How does a binder grip a surface where acidic side chains, which are costly to strip of water, lie beside small greasy patches? That is the problem a MIP18 family-like domain-containing protein poses for a nanobody. Every structure and verdict here is computed, and none is measured.

Target: MSDDQVGAAGPPAEAAPAQAERGTTLRASEEMIRDALSEVYDPEIGIDVVSLGLVYGVDVDEKGLLTVEMTLTSPFCPLASILESQVHAVCLPLPGIENVRVDLVWDPPWDPRTMASDEVKLELGLY

Starting nanobody: EVQLVESGGGVVQPGGSLRLSCAASGFYVFIKSMAWYRQAAGIERELIASIRFLGGPDYVDSVKGRFTISRDNSENTMYLQMNSLRAEDTGLYYCARGSGGLRGYKYWGQGTLVTVSS

Predicted starting complex, target first:
């Protein structure tokens, strides 16, 4: 007998759905995921990745793998791995998320004039 | 819908303690930037403590060492433990949540009153 239930299951049970999320077809909505991602800030600009328009898409598959399709303000950003780690950290605890993958993409190129929120455009003087 | 409800205020003698609670719904408290503000009569609200998943906690100098901000993920609740209370700590205490973007807190509770008097 064992509490091998913990962590050994084929579906990734590290978040141990043993927690209150039992009934657990409840999954984080795209809105919840983007809300969590708004805590990840670009370290050079100091504005979160959602408001900057860096998050091109989010998708959660049937196994609870969240894929975050995003870009960076520059392909030369030396902090990409830190940003990826922060995305993982804020999203992994969300309901129904068993693992997180960050796909960095460069097409279309980031254009804050069309992609950033209105608040950010105003702050950065983009019109 | 984001809602914040404070509780735990009351009347306490100088040197005493209170624990304030901020029950949240519509989001997970452990993920979001959150803060406690207080407002004394006739004065603007002032930030006193803040906490983030990726940073913090931070405190203003007047409460450092006396106040502790914390979160209980299972109850989806943020707390403010206030020790060694002083008369100047009297005021209406608000919890607040950020909304992303540049800065600032856009979601607020209604406040809970703390009175420190002998």
């Amino acid at each position: 007998m064992s509490d091998d239930q913990v962590g050994a299951a084929g579906p990734p049970a590290e978040a141990a759905p043993a927690q209150a999320e039992r009934g657990t077809t409840l999954r984080a909505s795209e809105e919840m995921i983007r809300d969590a991602l708004s805590e990840v800030y670009d370290p050079e600009i100091g504005i979160d990745v959602v408001s900057l328009g860096l998050v091109y898409g989010v998708d959660v598959d049937e196994k609870g793998l969240l894929t975050v399709e995003m870009t960076l303000t520059s392909p030369f950003c030396p902090l990409a791995s830190i940003l990826e780690s922060q995305v993982h950290a804020v999203c992994l605890p969300l309901p129904g998320i068993e693992n997180v993958r960050v796909d960095l993409v460069w097409d279309p190129p980031w254009d804050p004039r069309t992609m950033a929120s209105d608040e950010v455009k105003l702050e950065l003087g983009l019109y | 819908e984001v809602q914040l409800v404070e509780s735990g205020g009351g009347v306490v003698q100088p040197g005493g303690s209170l624990r304030l609670s901020c029950a949240a719904s519509g989001f997970y408290v452990f993920i979001k930037s959150m803060a406690w503000y207080r407002q004394a009569a006739g004065i603007e609200r002032e930030l006193i403590a803040s906490i983030r998943f990726l940073g913090g906690p931070d405190y203003v100098d007047s409460v450092k060492g006396r106040f502790t901000i914390s979160r209980d993920n299972s109850e989806n609740t943020m707390y403010l433990q206030m020790n060694s209370l002083r008369a100047e700590d009297t005021g209406l205490y608000y919890c607040a949540r950020g909304s992303g973007g540049l800065r600032g807190y856009k979601y607020w509770g209604q406040g809970t009153l703390v009175t420190v008097s002998s």

Numbering runs sequentially along each chain, without an antibody scheme. Each variant mutates the running best, initially the starting nanobody, and is compared with it.

Q: Is the G100→Y variant likely to gain or lose affinity?

A: It is predicted to lose affinity and is dropped. In CDR3, G100 only grazes target S38, Y41, D48 and S51, and the tyrosine variant cannot be placed reliably. A large ring may lack room here, or the loop may need glycine's flexibility.

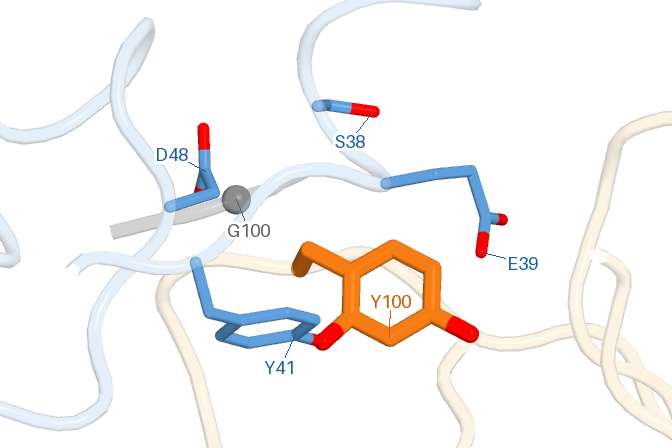
G100→Y, with the old residue in gray, the new in orange, and target S38, E39, Y41 and D48 in blue. Only one of the repeated predictions is pictured each time, with dashes for its possible hydrogen bonds; the text counts only contacts that most of the models share.

Q: Is I31→L a help, a hindrance or neither for binding?

A: A predicted hindrance, so isoleucine stays. I31 in CDR1 rests against target A36 and V90, whereas leucine yields no dependable pose. The two are similarly greasy, which suggests that the position of the branch matters.

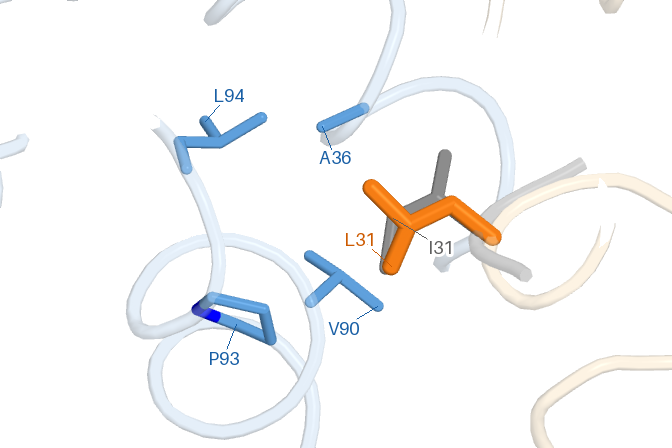
I31→L beside target A36, V90, P93 and L94.

Q: What verdict would you give F27→H with K32→Y?

A: Unfavourable; modelled binding goes down, and neither is kept. In CDR1, F27 merely brushes target D35. K32 packs against and forms salt bridges with target D35 and E39, and hydrogen-bonds to target S38 and the D35 backbone. The new contacts are uncertain. Losing the positive charge is a plausible cause, though the mutations are not tested separately.

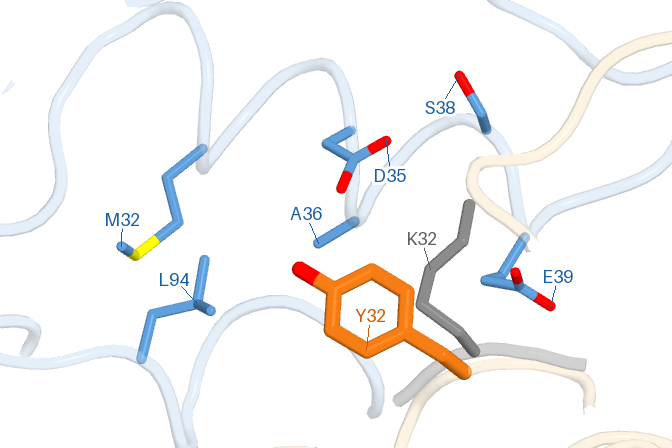
K32→Y beside target D35, S38 and E39.

Q: How is binding affected by K32→H with F53→V?

A: Negatively, in the prediction, and the pair is discarded. F53 in CDR2 covers target A89 and V90, while K32 pairs with the target's acids. Neither replacement can be positioned with confidence. Histidine, shorter and mostly neutral, is probably a poor substitute for lysine, but either mutation could be responsible.

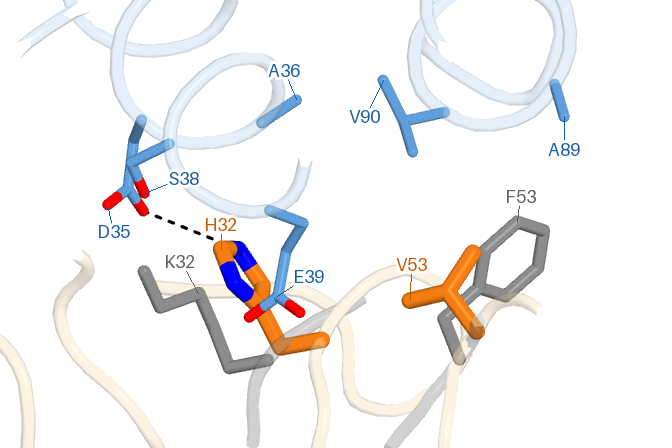
K32→H and F53→V with target D35, E39, A89 and V90.

Q: Plainly, does I31→L with L102→S help or harm binding?

A: It harms predicted binding, so the running best stands. I31 meets target A36 and V90, and L102 in CDR3 lies against target I47, E119 and E123. The variant's pose is unresolved. Serine offers less nonpolar surface, but I31→L already does worse alone, so serine's share is unknown.

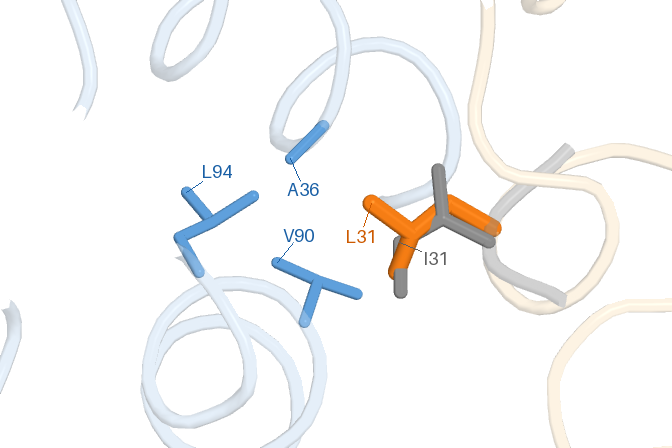
I31→L near target A36, V90 and L94.

Q: Would you expect F27→Y with L54→M to gain or lose affinity?

A: A loss is expected, and both are left behind. F27 has only a glancing contact with target D35, while L54 in CDR2 nestles against target V40, Q86 and V90. With no trustworthy structure for the variant, the contacts cannot say whether the added hydroxyl or the longer, unbranched chain is responsible.

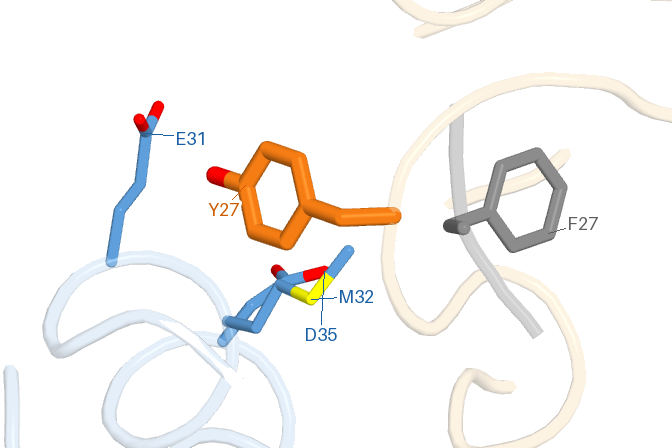
F27→Y, laid onto the earlier design's pose, near target E31, M32 and D35.

Q: What is your verdict on Y28→F: help, hindrance or neither?

A: Neither, really; computed binding is about the same, and the running best is unchanged. Y28 in CDR1 leans on target P95. Phenylalanine's placement is uncertain, but the result suggests that the tyrosine hydroxyl contributes little.

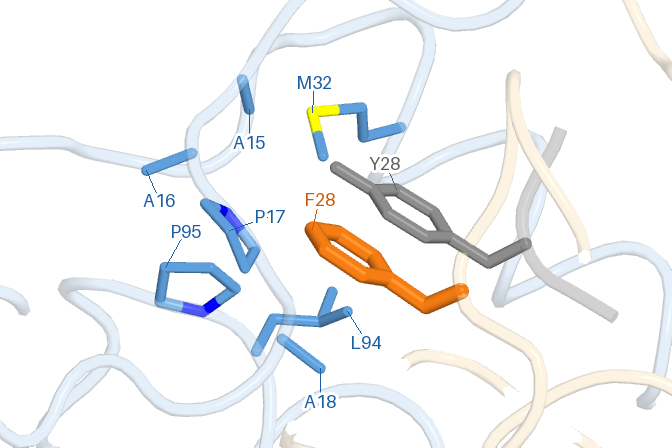
Y28→F with target residues including M32, L94 and P95.

Q: How would you judge L54→N for binding the target?

A: Unfavourable; predicted binding falls, and leucine stays. L54 touches target V40, Q86 and V90, while the asparagine variant has no convincing pose. A polar amide is probably a poor partner for two valines, whose side chains offer no hydrogen bonds.

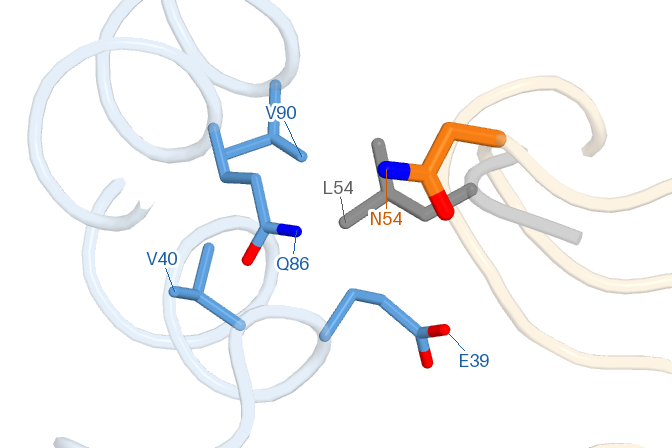
L54→N, laid onto the earlier design's pose, near target V40, Q86 and V90.

Q: How does Y28→M affect binding?

A: Positively, by prediction, and this variant becomes the running best. Where tyrosine meets target P95, methionine settles against target P93 and L94. Binder I31 also gains target L94, while binder F30 loses target P93. A flexible hydrophobic chain may follow this target loop more closely than a rigid ring can.

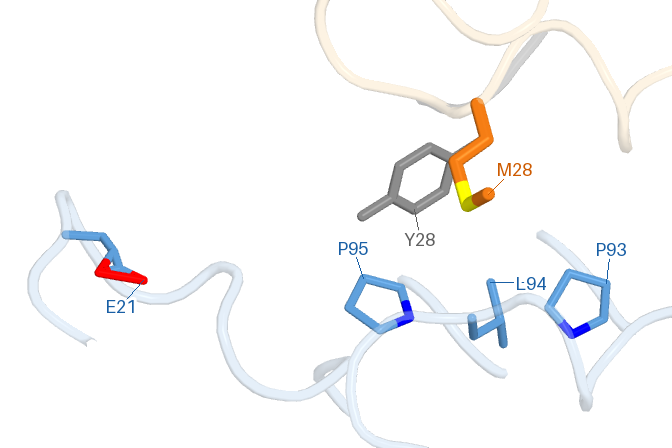
Y28→M beside target P93, L94 and P95.

Q: Does F53→V with G104→L help or harm binding?

A: It helps modelled binding greatly, and both are carried forward. Position 53 keeps target V90 and trades target A89 for E39. The pose shifts, so that binder M28 gains target P95 and gives up P93, which binder F30 regains. Position 104 in CDR3 makes no lasting target contact before or after. The smaller valine may let the binder reseat, or leucine may shape CDR3 indirectly; neither can take sole credit.

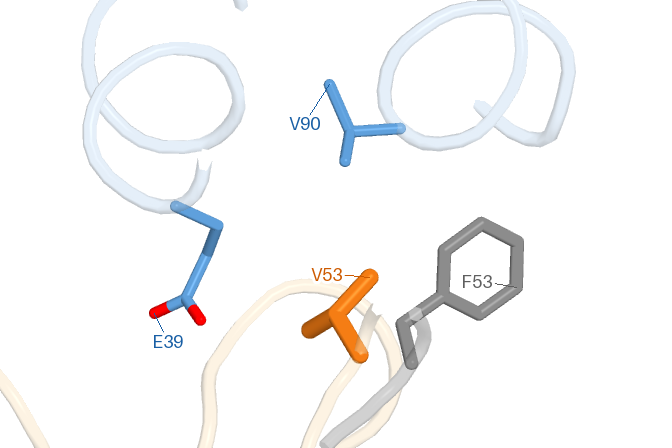
F53→V with target E39 and V90, the old binder laid onto the new pose.

Q: Is S99→G with L102→V likely to raise or lower affinity?

A: It is predicted to raise it, and both join the running best. As the pose shifts, position 102 exchanges target I47 for V120 while staying against target E119 and E123. Position 99, also in CDR3, has no steady contact in either form. Valine may suit this target helix, whose glutamates offer nonpolar stems, and glycine may ease the loop's turn, but their effects are not separated.

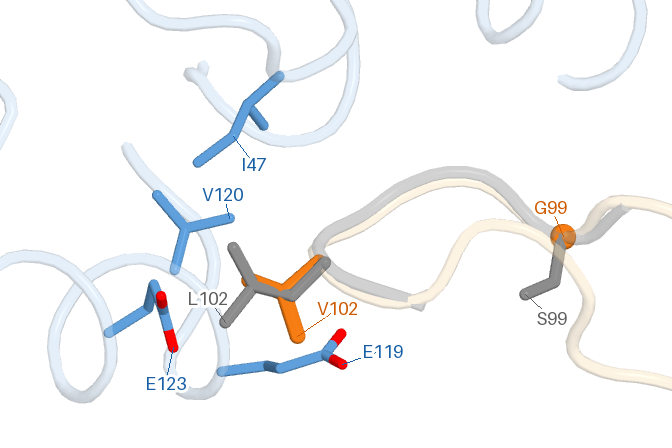
L102→V and S99→G with target I47, E119, V120 and E123.

Q: Is K32→F with R97→G a help, a hindrance or neither?

A: A severe hindrance to predicted binding, and the pair is rejected. K32 bridges to target D35 and E39, and R97 in CDR3 also forms a salt bridge with target D35. No reliable pose emerges, and neither replacement can pair with an acid. Together they probably leave those carboxylates without partners.

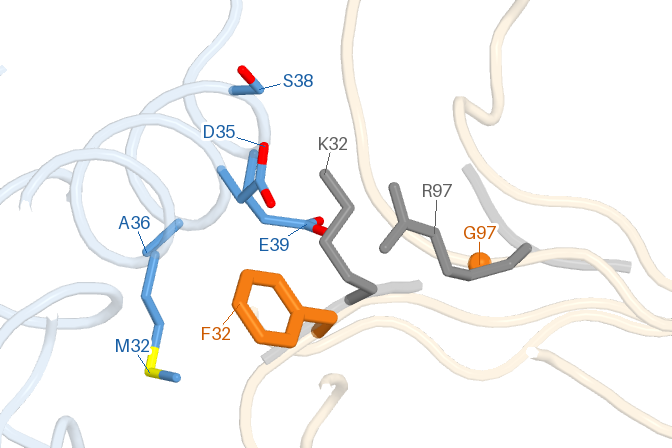
K32→F and R97→G near target D35, S38 and E39.

Q: What verdict does M28→L with G55→R earn?

A: Neutral; computed binding is essentially flat, so neither is adopted. M28 by now lies against target M32 and P95, and leucine does the same. Position 55 in CDR2 holds no persistent contact as glycine or arginine. The pose moves, and binder V102 loses target V120. Another aliphatic chain seems acceptable at 28, at least in this pairing.

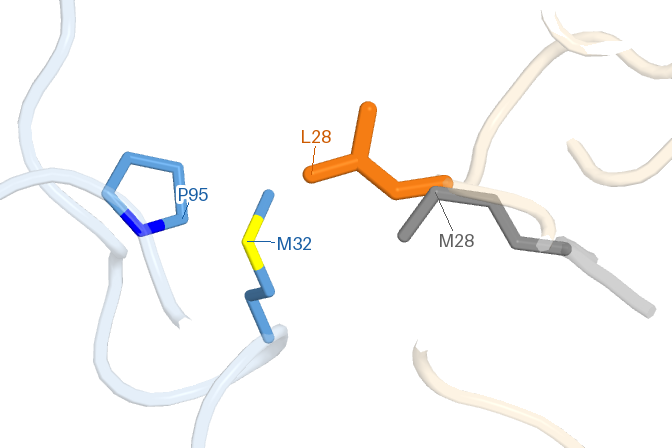
M28→L beside target M32 and P95.

Q: How is binding affected by R97→K with G100→N?

A: Very negatively, in the model, and the running best stands. Lysine keeps the charge but only skims target D35, losing arginine's salt bridge. Asparagine, like glycine, just grazes target S38, D48, S51 and E119. Binder V102 swaps target V120 for I47. Arginine's reach and forked tip may be needed, or glycine's backbone freedom, or both.

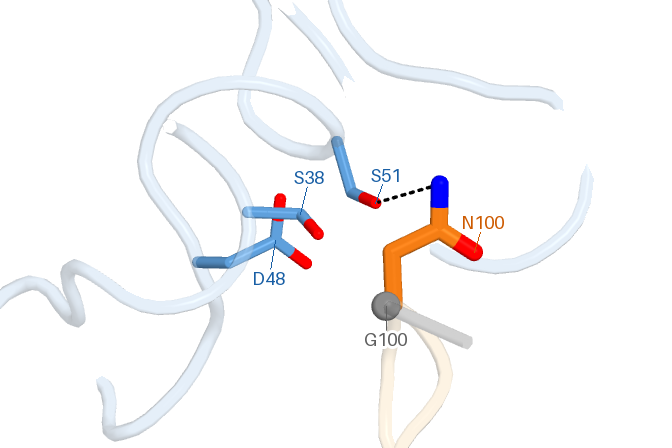
G100→N near target S38, D48 and S51.

Q: Put simply, does G101→W with V102→W help or harm binding?

A: It harms predicted binding badly, and neither is kept. The backbone of G101 in CDR3 hydrogen-bonds to target D48 and S51. In the shifted pose, W101 instead presses on target I47, E119, V120 and E123, taking over the patch that V102 occupies, while W102 moves to target Y41. The bulky rings apparently cannot make up for the lost hydrogen bonds and close fit.

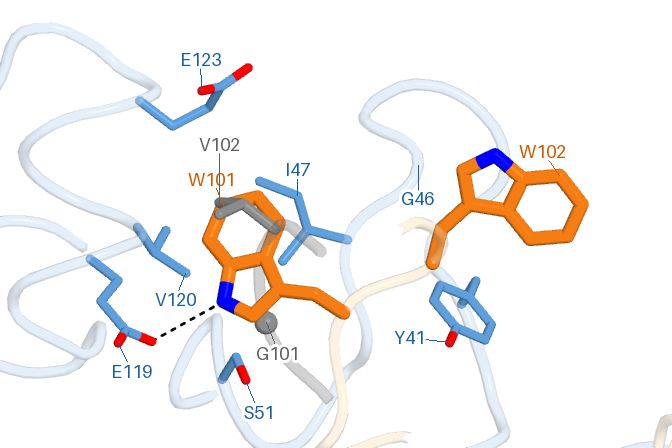
G101→W and V102→W with target Y41, I47, E119, V120 and E123.

The overall best carries Y28→M, F53→V, S99→G, L102→V and G104→L. It is predicted to bind far better than the starting nanobody, with moderate confidence in its interface.

Final nanobody: EVQLVESGGGVVQPGGSLRLSCAASGFMVFIKSMAWYRQAAGIERELIASIRVLGGPDYVDSVKGRFTISRDNSENTMYLQMNSLRAEDTGLYYCARGGGGVRLYKYWGQGTLVTVSS

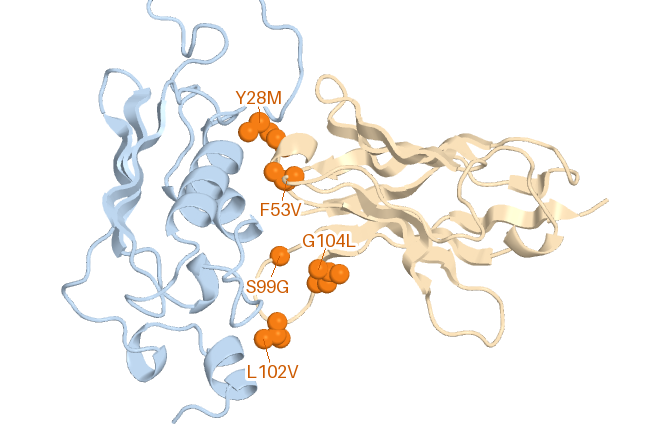
The final complex, with the target pale blue, the binder pale orange and side chains that differ from the start as orange spheres.

The predictions favour a binder that answers the target's acids with well-placed polar groups. That means lysine at 32 for target D35 and E39, arginine at 97 for target D35, and glycine at 101, whose backbone meets target D48 and S51, although all three are mutated only in paired changes. Binder S33, never varied, adds hydrogen bonds to target E39.

Around this polar centre, they favour hydrophobic side chains of modest size: methionine or perhaps leucine at 28 and isoleucine at 31, which join binder F30 along the target's P93–P95 loop; valine at 53 and leucine at 54 against target V90; and valine at 102 against target E119, V120 and E123. Binder G99 and L104 accompany gains without steady contacts, so their roles remain open. The predictions argue against removing the positive charges, putting a polar amide at 54, or crowding binder positions 100 to 102 with larger side chains. Even a swap as mild as I31→L can cost predicted affinity.